The target is methylated-DNA--protein-cysteine methyltransferase from Actinomycetes, possibly a single domain of it.

Target sequence: MRLLVSSPVGALGVHVEAGTVVGVRFGATAGTSEPHPVRDELNAYFAGALTSFTTPMEFRGGSAFERAVWAEIAQIPYGETVTYGQIATALGDPGAARAVGTACNHNPLPVVVACHRVVGAGGKMVGFGGGLDRKRRLLELEARVTFQRSWG

Starting minibinder sequence: MSRRESRRRRALIRAARIFARIFFRENRDRPDSAYSEVRVGDYVFEFRRDDGRFRQRVYRRSDGEVFQ

Co-folded model of the target and the binder:
Amino acid sequence: MRLLVSSPVGALGVHVEAGTVVGVRFGATAGTSEPHPVRDELNAYFAGALTSFTTPMEFRGGSAFERAVWAEIAQIPYGETVTYGQIATALGDPGAARAVGTACNHNPLPVVVACHRVVGAGGKMVGFGGGLDRKRRLLELEARVTFQRSWG
Amino acid sequence: MSRRESRRRRALIRAARIFARIFFRENRDRPDSAYSEVRVGDYVFEFRRDDGRFRQRVYRRSDGEVFQ
């Protein structure tokens, strides 16, 4: 089943198999609008009300390295960022920051698996499968929500 | 420092870091002079590059109080 989900970063295409999210893509033009838990979580996320997705998800494809990168990305808390080098170090290969960047760009579950939270040294925004404007908007949303929760 | 004050300071620092990264990205072809603002409620995050030098500040619009 393929869902079409409206969002502030454009329409999202969400591929669901047996209740599990197996794909998310930006700029979708077709899909069903039927109810689904992942639609509810995406709506809540973009409203600033949800900081962690609970809908089942699965990576289909990708190398062992890519899946390890995506799993590490999934651990980055809402409103935080890490560098590509930090991910590489966490995986035991501190020289692999460029390869981590490539793996981030190949993330099959953007937004739900938050590759937008991975940035370059000095906070440099480098690469994002959905384009850097979408990455900026996702990071701005999370920073705005996090600041407002603490500062009112 | 109280737990509430610590959480507030961390949230300010994190937001400023994110917004600064966006400033650097959007103004990477303006090495000498650039300016942007991000408004969050009653607060304004200012980012500027003057004569190549980066500066940032956060202030509350209602009374002008500056935070770092």

All structures and binding effects described here were predicted by a model, and none was measured in a laboratory.

## Step 1: F24G

The predicted effect of F24G, in the binder's first helix, was negative, so the starting design remained the baseline. Phe24 had no consistent contact with the target, yet the variant could not be placed reliably. Glycine is flexible and may have destabilized the helix.

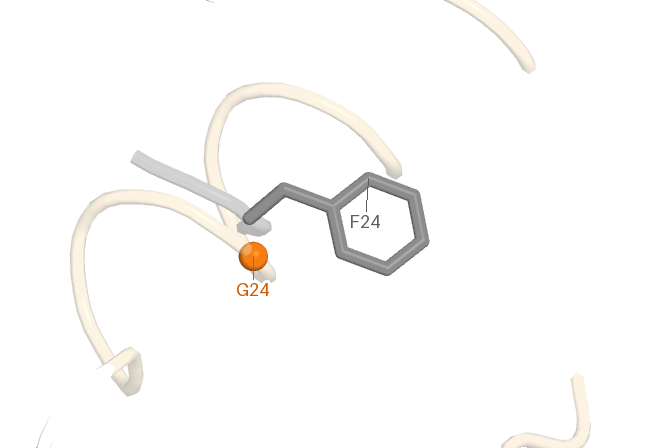
F24G, with no target residue near enough to draw; close-ups show old side chains in gray, new ones in orange and target residues in blue. Throughout, dashed lines are the polar contacts of just the one model drawn; the text counts only contacts that most of the models share.

## Step 2: F19Y and F67V

Combining F19Y in the helix with F67V in a loop gave a much poorer predicted binder. Phe19 had rested against target Glu140 and Ala143, and Phe67 against target Trp151. No dependable pose emerged, and either a buried hydroxyl or the lost loop ring could have been responsible.

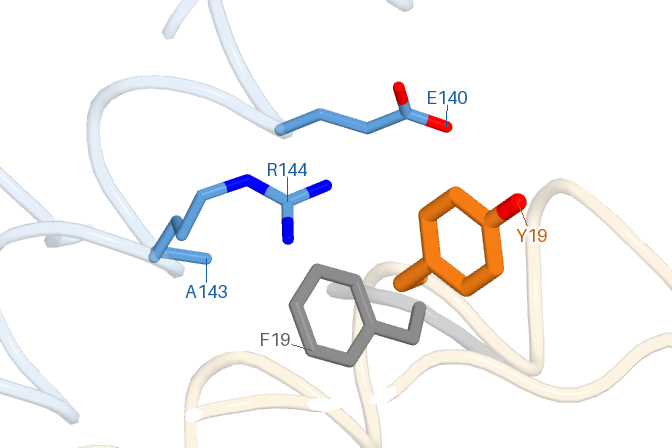
F19Y overlaid on the baseline pose, beside target Glu140, Ala143 and Arg144.

## Step 3: I22R and F45Y

Together, I22R in the helix and F45Y in the second strand were expected to hurt greatly. Ile22 had lain against target Arg136 and Glu140, and Phe45 against target Phe147. Both substitutions added polarity where nonpolar packing may be needed, but the pose was uncertain and their effects could not be separated.

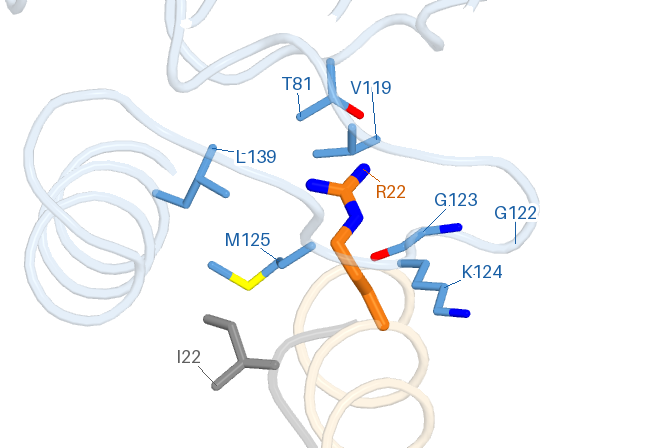
I22R overlaid on the baseline pose, near target Thr81, Val119, Met125 and Leu139.

## Step 4: R7N and R14S

The helix substitutions R7N and R14S had a positive predicted effect, and both entered the baseline. Binder position 7 only grazed target Ser150 before and after. Arg14's salt bridge to target Glu80 gave way to a hydrogen bond from Ser14 to the backbone of target Gly79. A small polar residue may suit that loop, though neither substitution was tested alone.

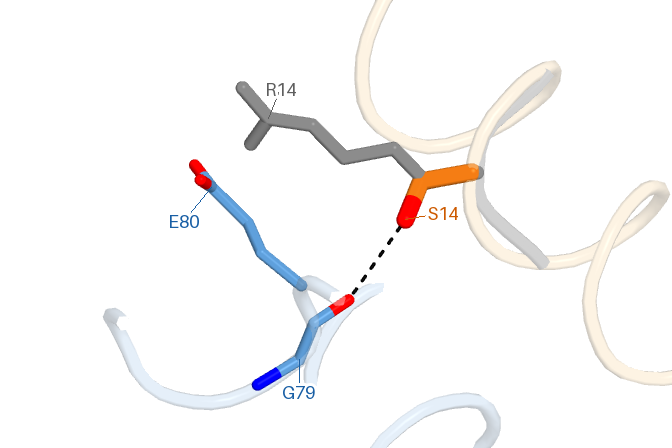
R14S beside target Gly79 and Glu80.

## Step 5: R8Y

R8Y, early in the helix, made a far poorer predicted binder. Arg8 had leaned on target Ser150 and Trp151, with a backbone hydrogen bond to the latter. The variant's placement was unreliable; perhaps a rigid ring could not follow the path of arginine's flexible chain.

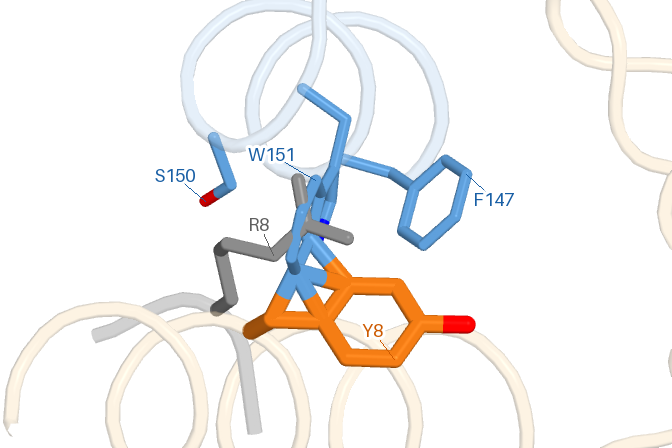
R8Y with target Phe147, Ser150 and Trp151.

## Step 6: A11I and F19I

For A11I with F19I, both in the helix, the predicted effect was strongly negative. Ala11 had skimmed target Thr146, Phe147, Ser150 and Trp151, while Phe19 had covered target Glu140, Ala143 and Arg144. Without a trustworthy pose, crowding at position 11 and loss of the ring at position 19 both remained plausible causes.

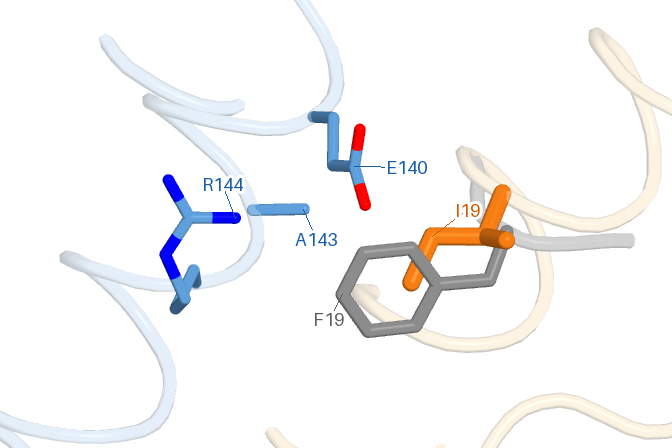
F19I facing target Glu140, Ala143 and Arg144.

## Step 7: R8M and R25F

R8M and R25F, toward opposite ends of the helix, were jointly expected to hurt. Met8 still touched target Trp151 but lost the hydrogen bond to it and the contact with Ser150. Phe25 met target Met125 and Leu132, as arginine had. Binder Ser14 also lost its bond to target Gly79, and binder Phe67 left Trp151. The losses hinted at position 8 without isolating it.

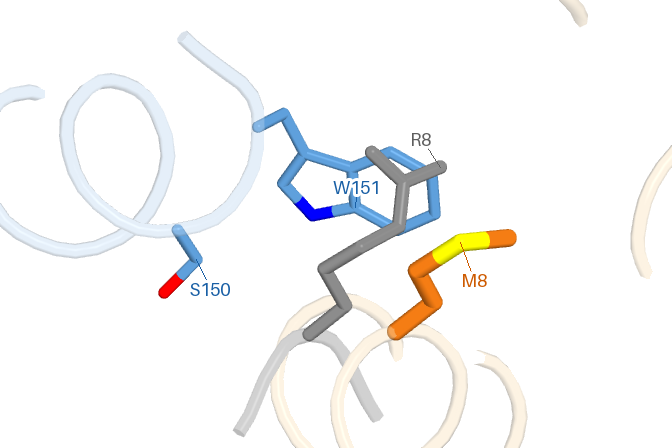
R8M next to target Ser150 and Trp151.

## Step 8: E26N

With E26N in the helix, the design was a poorer predicted binder. Glu26 had formed a salt bridge with target Arg136, which the shorter, neutral Asn26 scarcely reached. Losing this charge pair probably accounted for the decline.

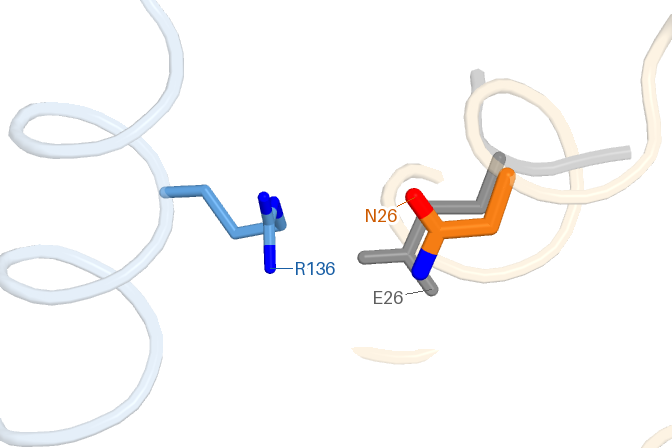
E26N opposite target Arg136.

## Step 9: R25W

The helix substitution R25W was expected to help and joined the baseline. Trp25 had the same target partners as Arg25, Met125 and Leu132. Both are hydrophobic, so a broad indole ring plausibly covered them better than a charged side chain did.

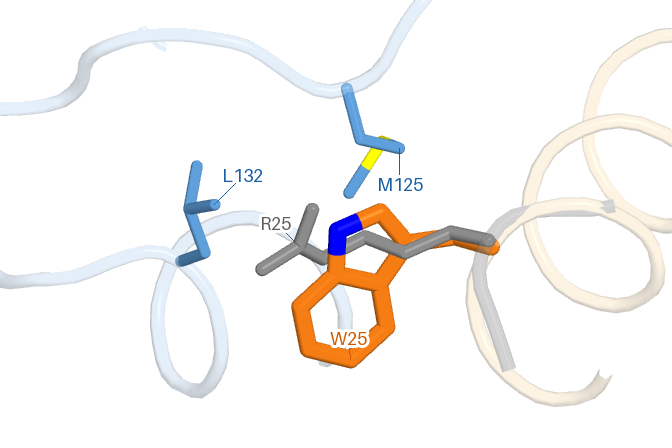
R25W against target Met125 and Leu132.

## Step 10: L12D

L12D, also in the helix, had a large negative predicted effect. Leu12 had nestled against target Phe147 and Trp151. Asp12 kept touching Trp151 and hydrogen-bonded to it, but lost Phe147. Binder Ser14 and Phe19 also parted from target Gly79 and Glu140, respectively. The new hydrogen bond probably could not repay the cost of placing a charge on an aromatic surface.

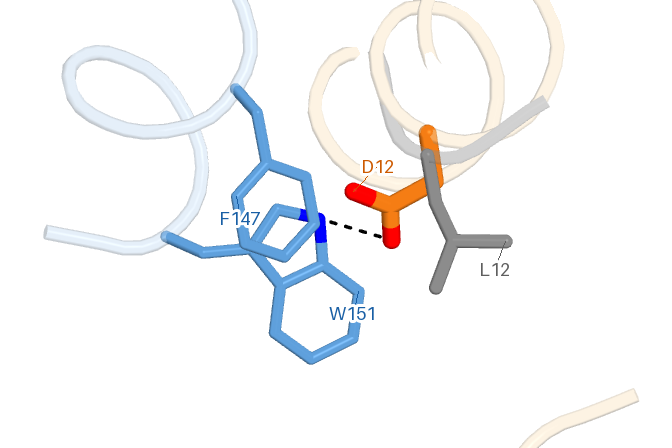
L12D beside target Phe147 and Trp151.

## Step 11: Y43L

In the second strand, Y43L produced a poorer predicted binder. Leu43 retained tyrosine's contacts with target Phe147 and Trp151, and binder Ala11 gained contact with Phe147. However, binder Arg8 lost its hold on target Ser150 and its hydrogen bond to Trp151, suggesting that the smaller side chain let this end of the interface shift.

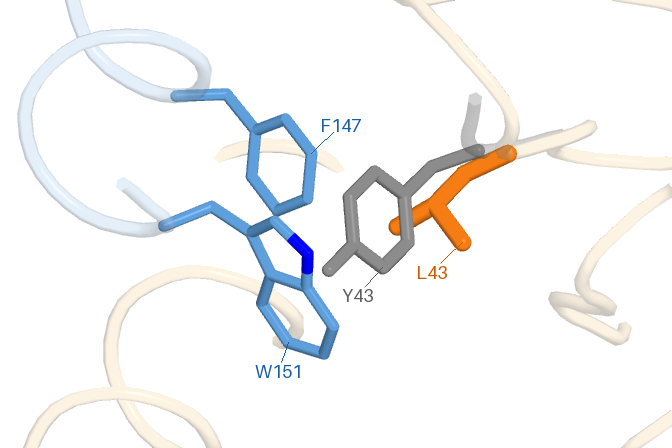
Y43L with target Phe147 and Trp151.

## Step 12: Y43M and F45Q

Changing the second strand through both Y43M and F45Q was expected to hurt severely. Both original rings had met target Phe147, and Tyr43 had also reached target Trp151. The variant had no convincing pose, possibly because this aromatic cluster was dismantled, although each substitution's share was unknown.

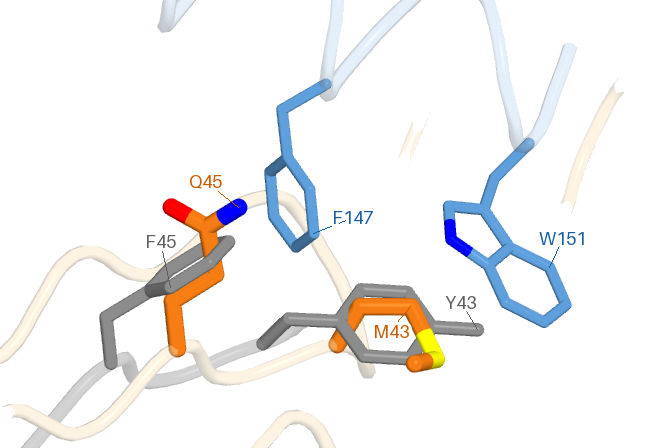
Y43M and F45Q near target Phe147 and Trp151.

## Step 13: Y43E

The predicted effect of Y43E was sharply negative. Where tyrosine had lain against target Phe147 and Trp151, glutamate left the binder's position unresolved. It fared worse than leucine had, which suggested that losing the ring was costly and adding a charge costlier still.

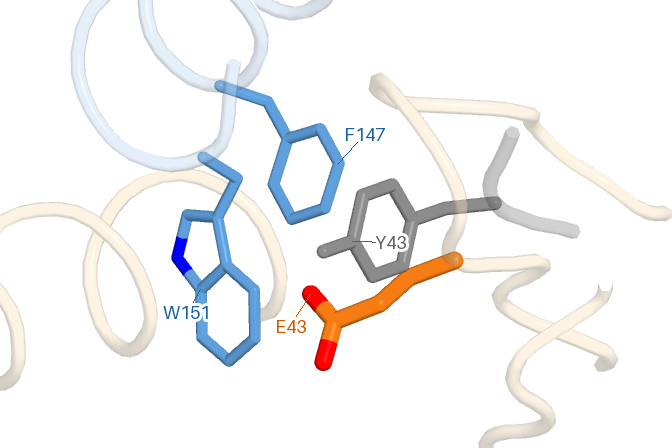
Y43E overlaid on the baseline pose, beside target Phe147 and Trp151.

## Step 14: R21K

R21K, in the helix, yielded a much poorer predicted binder. Lys21 stayed against target Gly123 but lacked arginine's hydrogen bond to target Thr81. Binder Arg8, Ser14 and Phe19 also lost interactions with target Ser150, Gly79 and Glu140, respectively. Lysine may have kept the burden of a charge without the compensating bond.

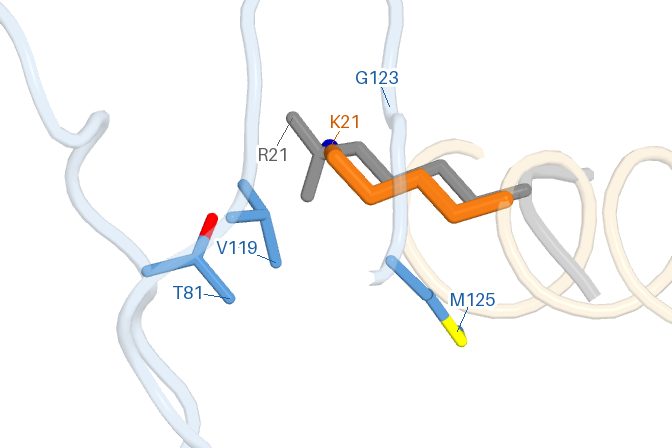
R21K among target Thr81, Val119, Gly123 and Met125.

## Step 15: L12A and V40I

Pairing L12A in the helix with V40I in the first strand was expected to hurt considerably. Ala12 still reached target Phe147 and Trp151, and Ile40 added target Arg144 to valine's partners, Phe147 and Gln148. Elsewhere, binder Arg8 lost its hydrogen bond to target Ser150, and binder Ala15 left Phe147. These modest changes did not clearly explain so large a drop.

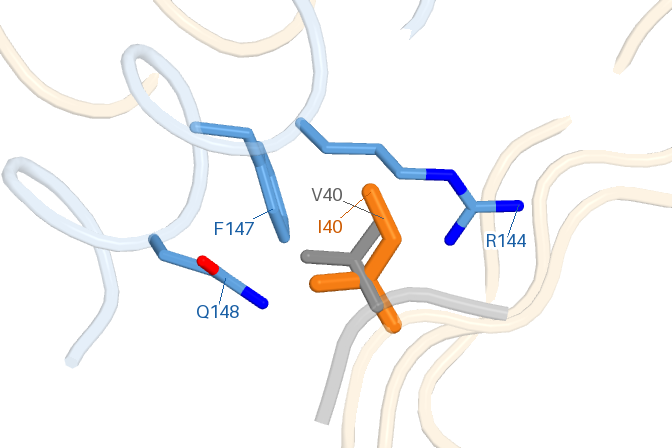
V40I alongside target Arg144, Phe147 and Gln148.

## Step 16: R8L

R8L had a strongly negative predicted effect. Leu8 touched target Phe147 and Trp151 but gave up the hydrogen bonds to target Ser150 and Trp151. Binder Ala11 gained Phe147, while binder Leu12, Ser14 and Ile18 lost target Trp151, Gly79 and Thr81, respectively. In line with the tyrosine and methionine variants, arginine seemed to provide polar anchoring that packing could not replace.

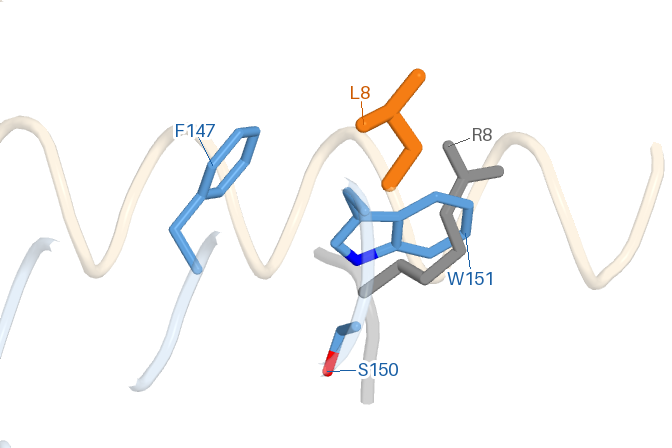
R8L near target Phe147, Ser150 and Trp151.

## Step 17: I22Q

The I22Q variant was a poorer predicted binder. Ile22 had pressed against target Arg136 and Glu140, whereas Gln22 merely brushed Arg136. Binder Ile18 and Arg21 traded target Thr81 for Glu140 and the Gly122 backbone, respectively, and binder Trp25 lost target Met125. A branched hydrophobic residue may keep this stretch of helix seated.

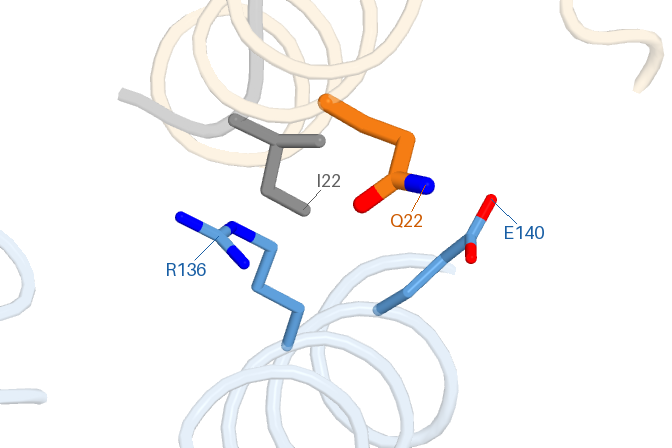
I22Q facing target Arg136 and Glu140.

## Step 18: F45I

F45I, in the second strand, was expected to hurt substantially. Phe45 had contacted target Phe147, and with isoleucine the complex could not be modelled with confidence. Hydrophobicity alone appeared insufficient, so the flat ring may support the interface, the binder's fold or both.

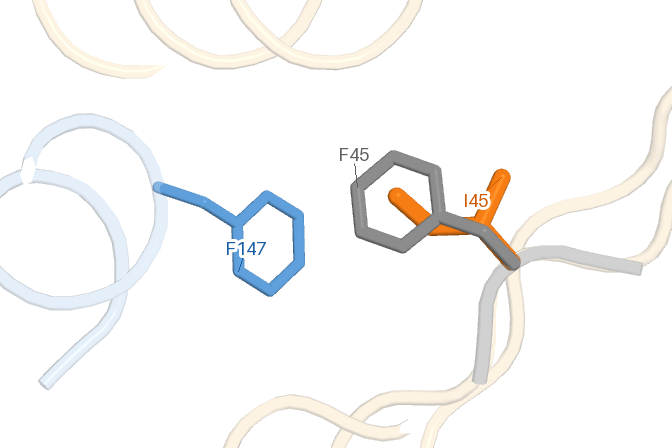
F45I next to target Phe147.

## Step 19: R21I

R21I made a far better predicted binder and was kept. Ile21 gave up the hydrogen bond to target Thr81, retained Gly123 and added target Val119 and Met125. Binder Ile18 gained target Gly79, while binder Ser14 and Phe19 lost Gly79 and Glu140, respectively. Unlike lysine, isoleucine removed the charge and extended the nonpolar packing, which probably outweighed the lost bonds.

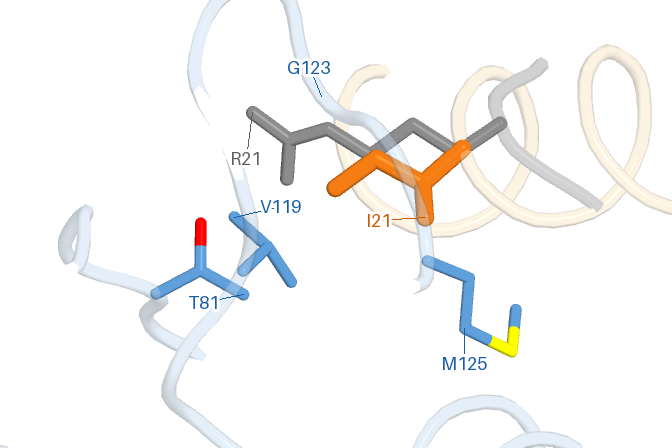
R21I among target Thr81, Val119, Gly123 and Met125.

## The resulting design

The best design overall carried R7N, R14S, R21I and R25W, and was a far better predicted binder than the start.

Final sequence: MSRRESNRRRALISAARIFAIIFFWENRDRPDSAYSEVRVGDYVFEFRRDDGRFRQRVYRRSDGEVFQ

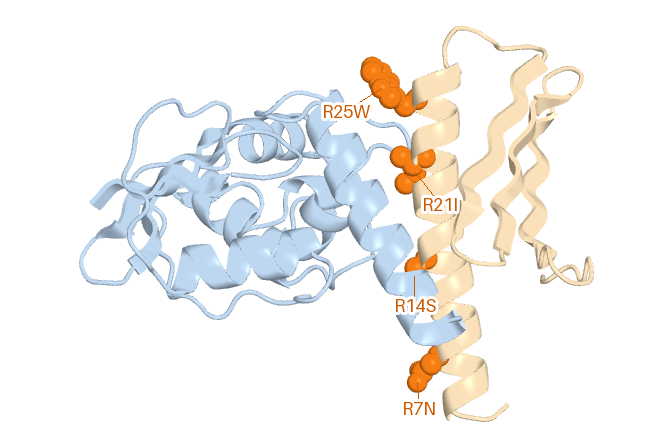
The final complex, with the target in pale blue, the binder in pale orange and side chains that differ from the start as orange spheres.

The predictions favored surrounding target Phe147 and Trp151 with hydrophobic binder residues: aliphatic Leu12 and Val40, and aromatic Tyr43, Phe45 and Phe67, although positions 40 and 67 were never changed alone. Beside this cluster they preferred arginine at binder position 8, hydrogen-bonded to target Ser150 and Trp151.

Along the binder's helix, Ala11, Ala15, Ile18, Phe19 and Ile22 formed a nonpolar face against the target's helix. Farther on, the predictions favored isoleucine at 21 and tryptophan at 25 to cover target Val119, Met125 and Leu132, with glutamate at 26 to pair with target Arg136.

They disfavored acidic residues at binder positions 12 and 43, lysine at 21, polar residues at 22, glycine at 24, and removal of the rings at 43 and 45.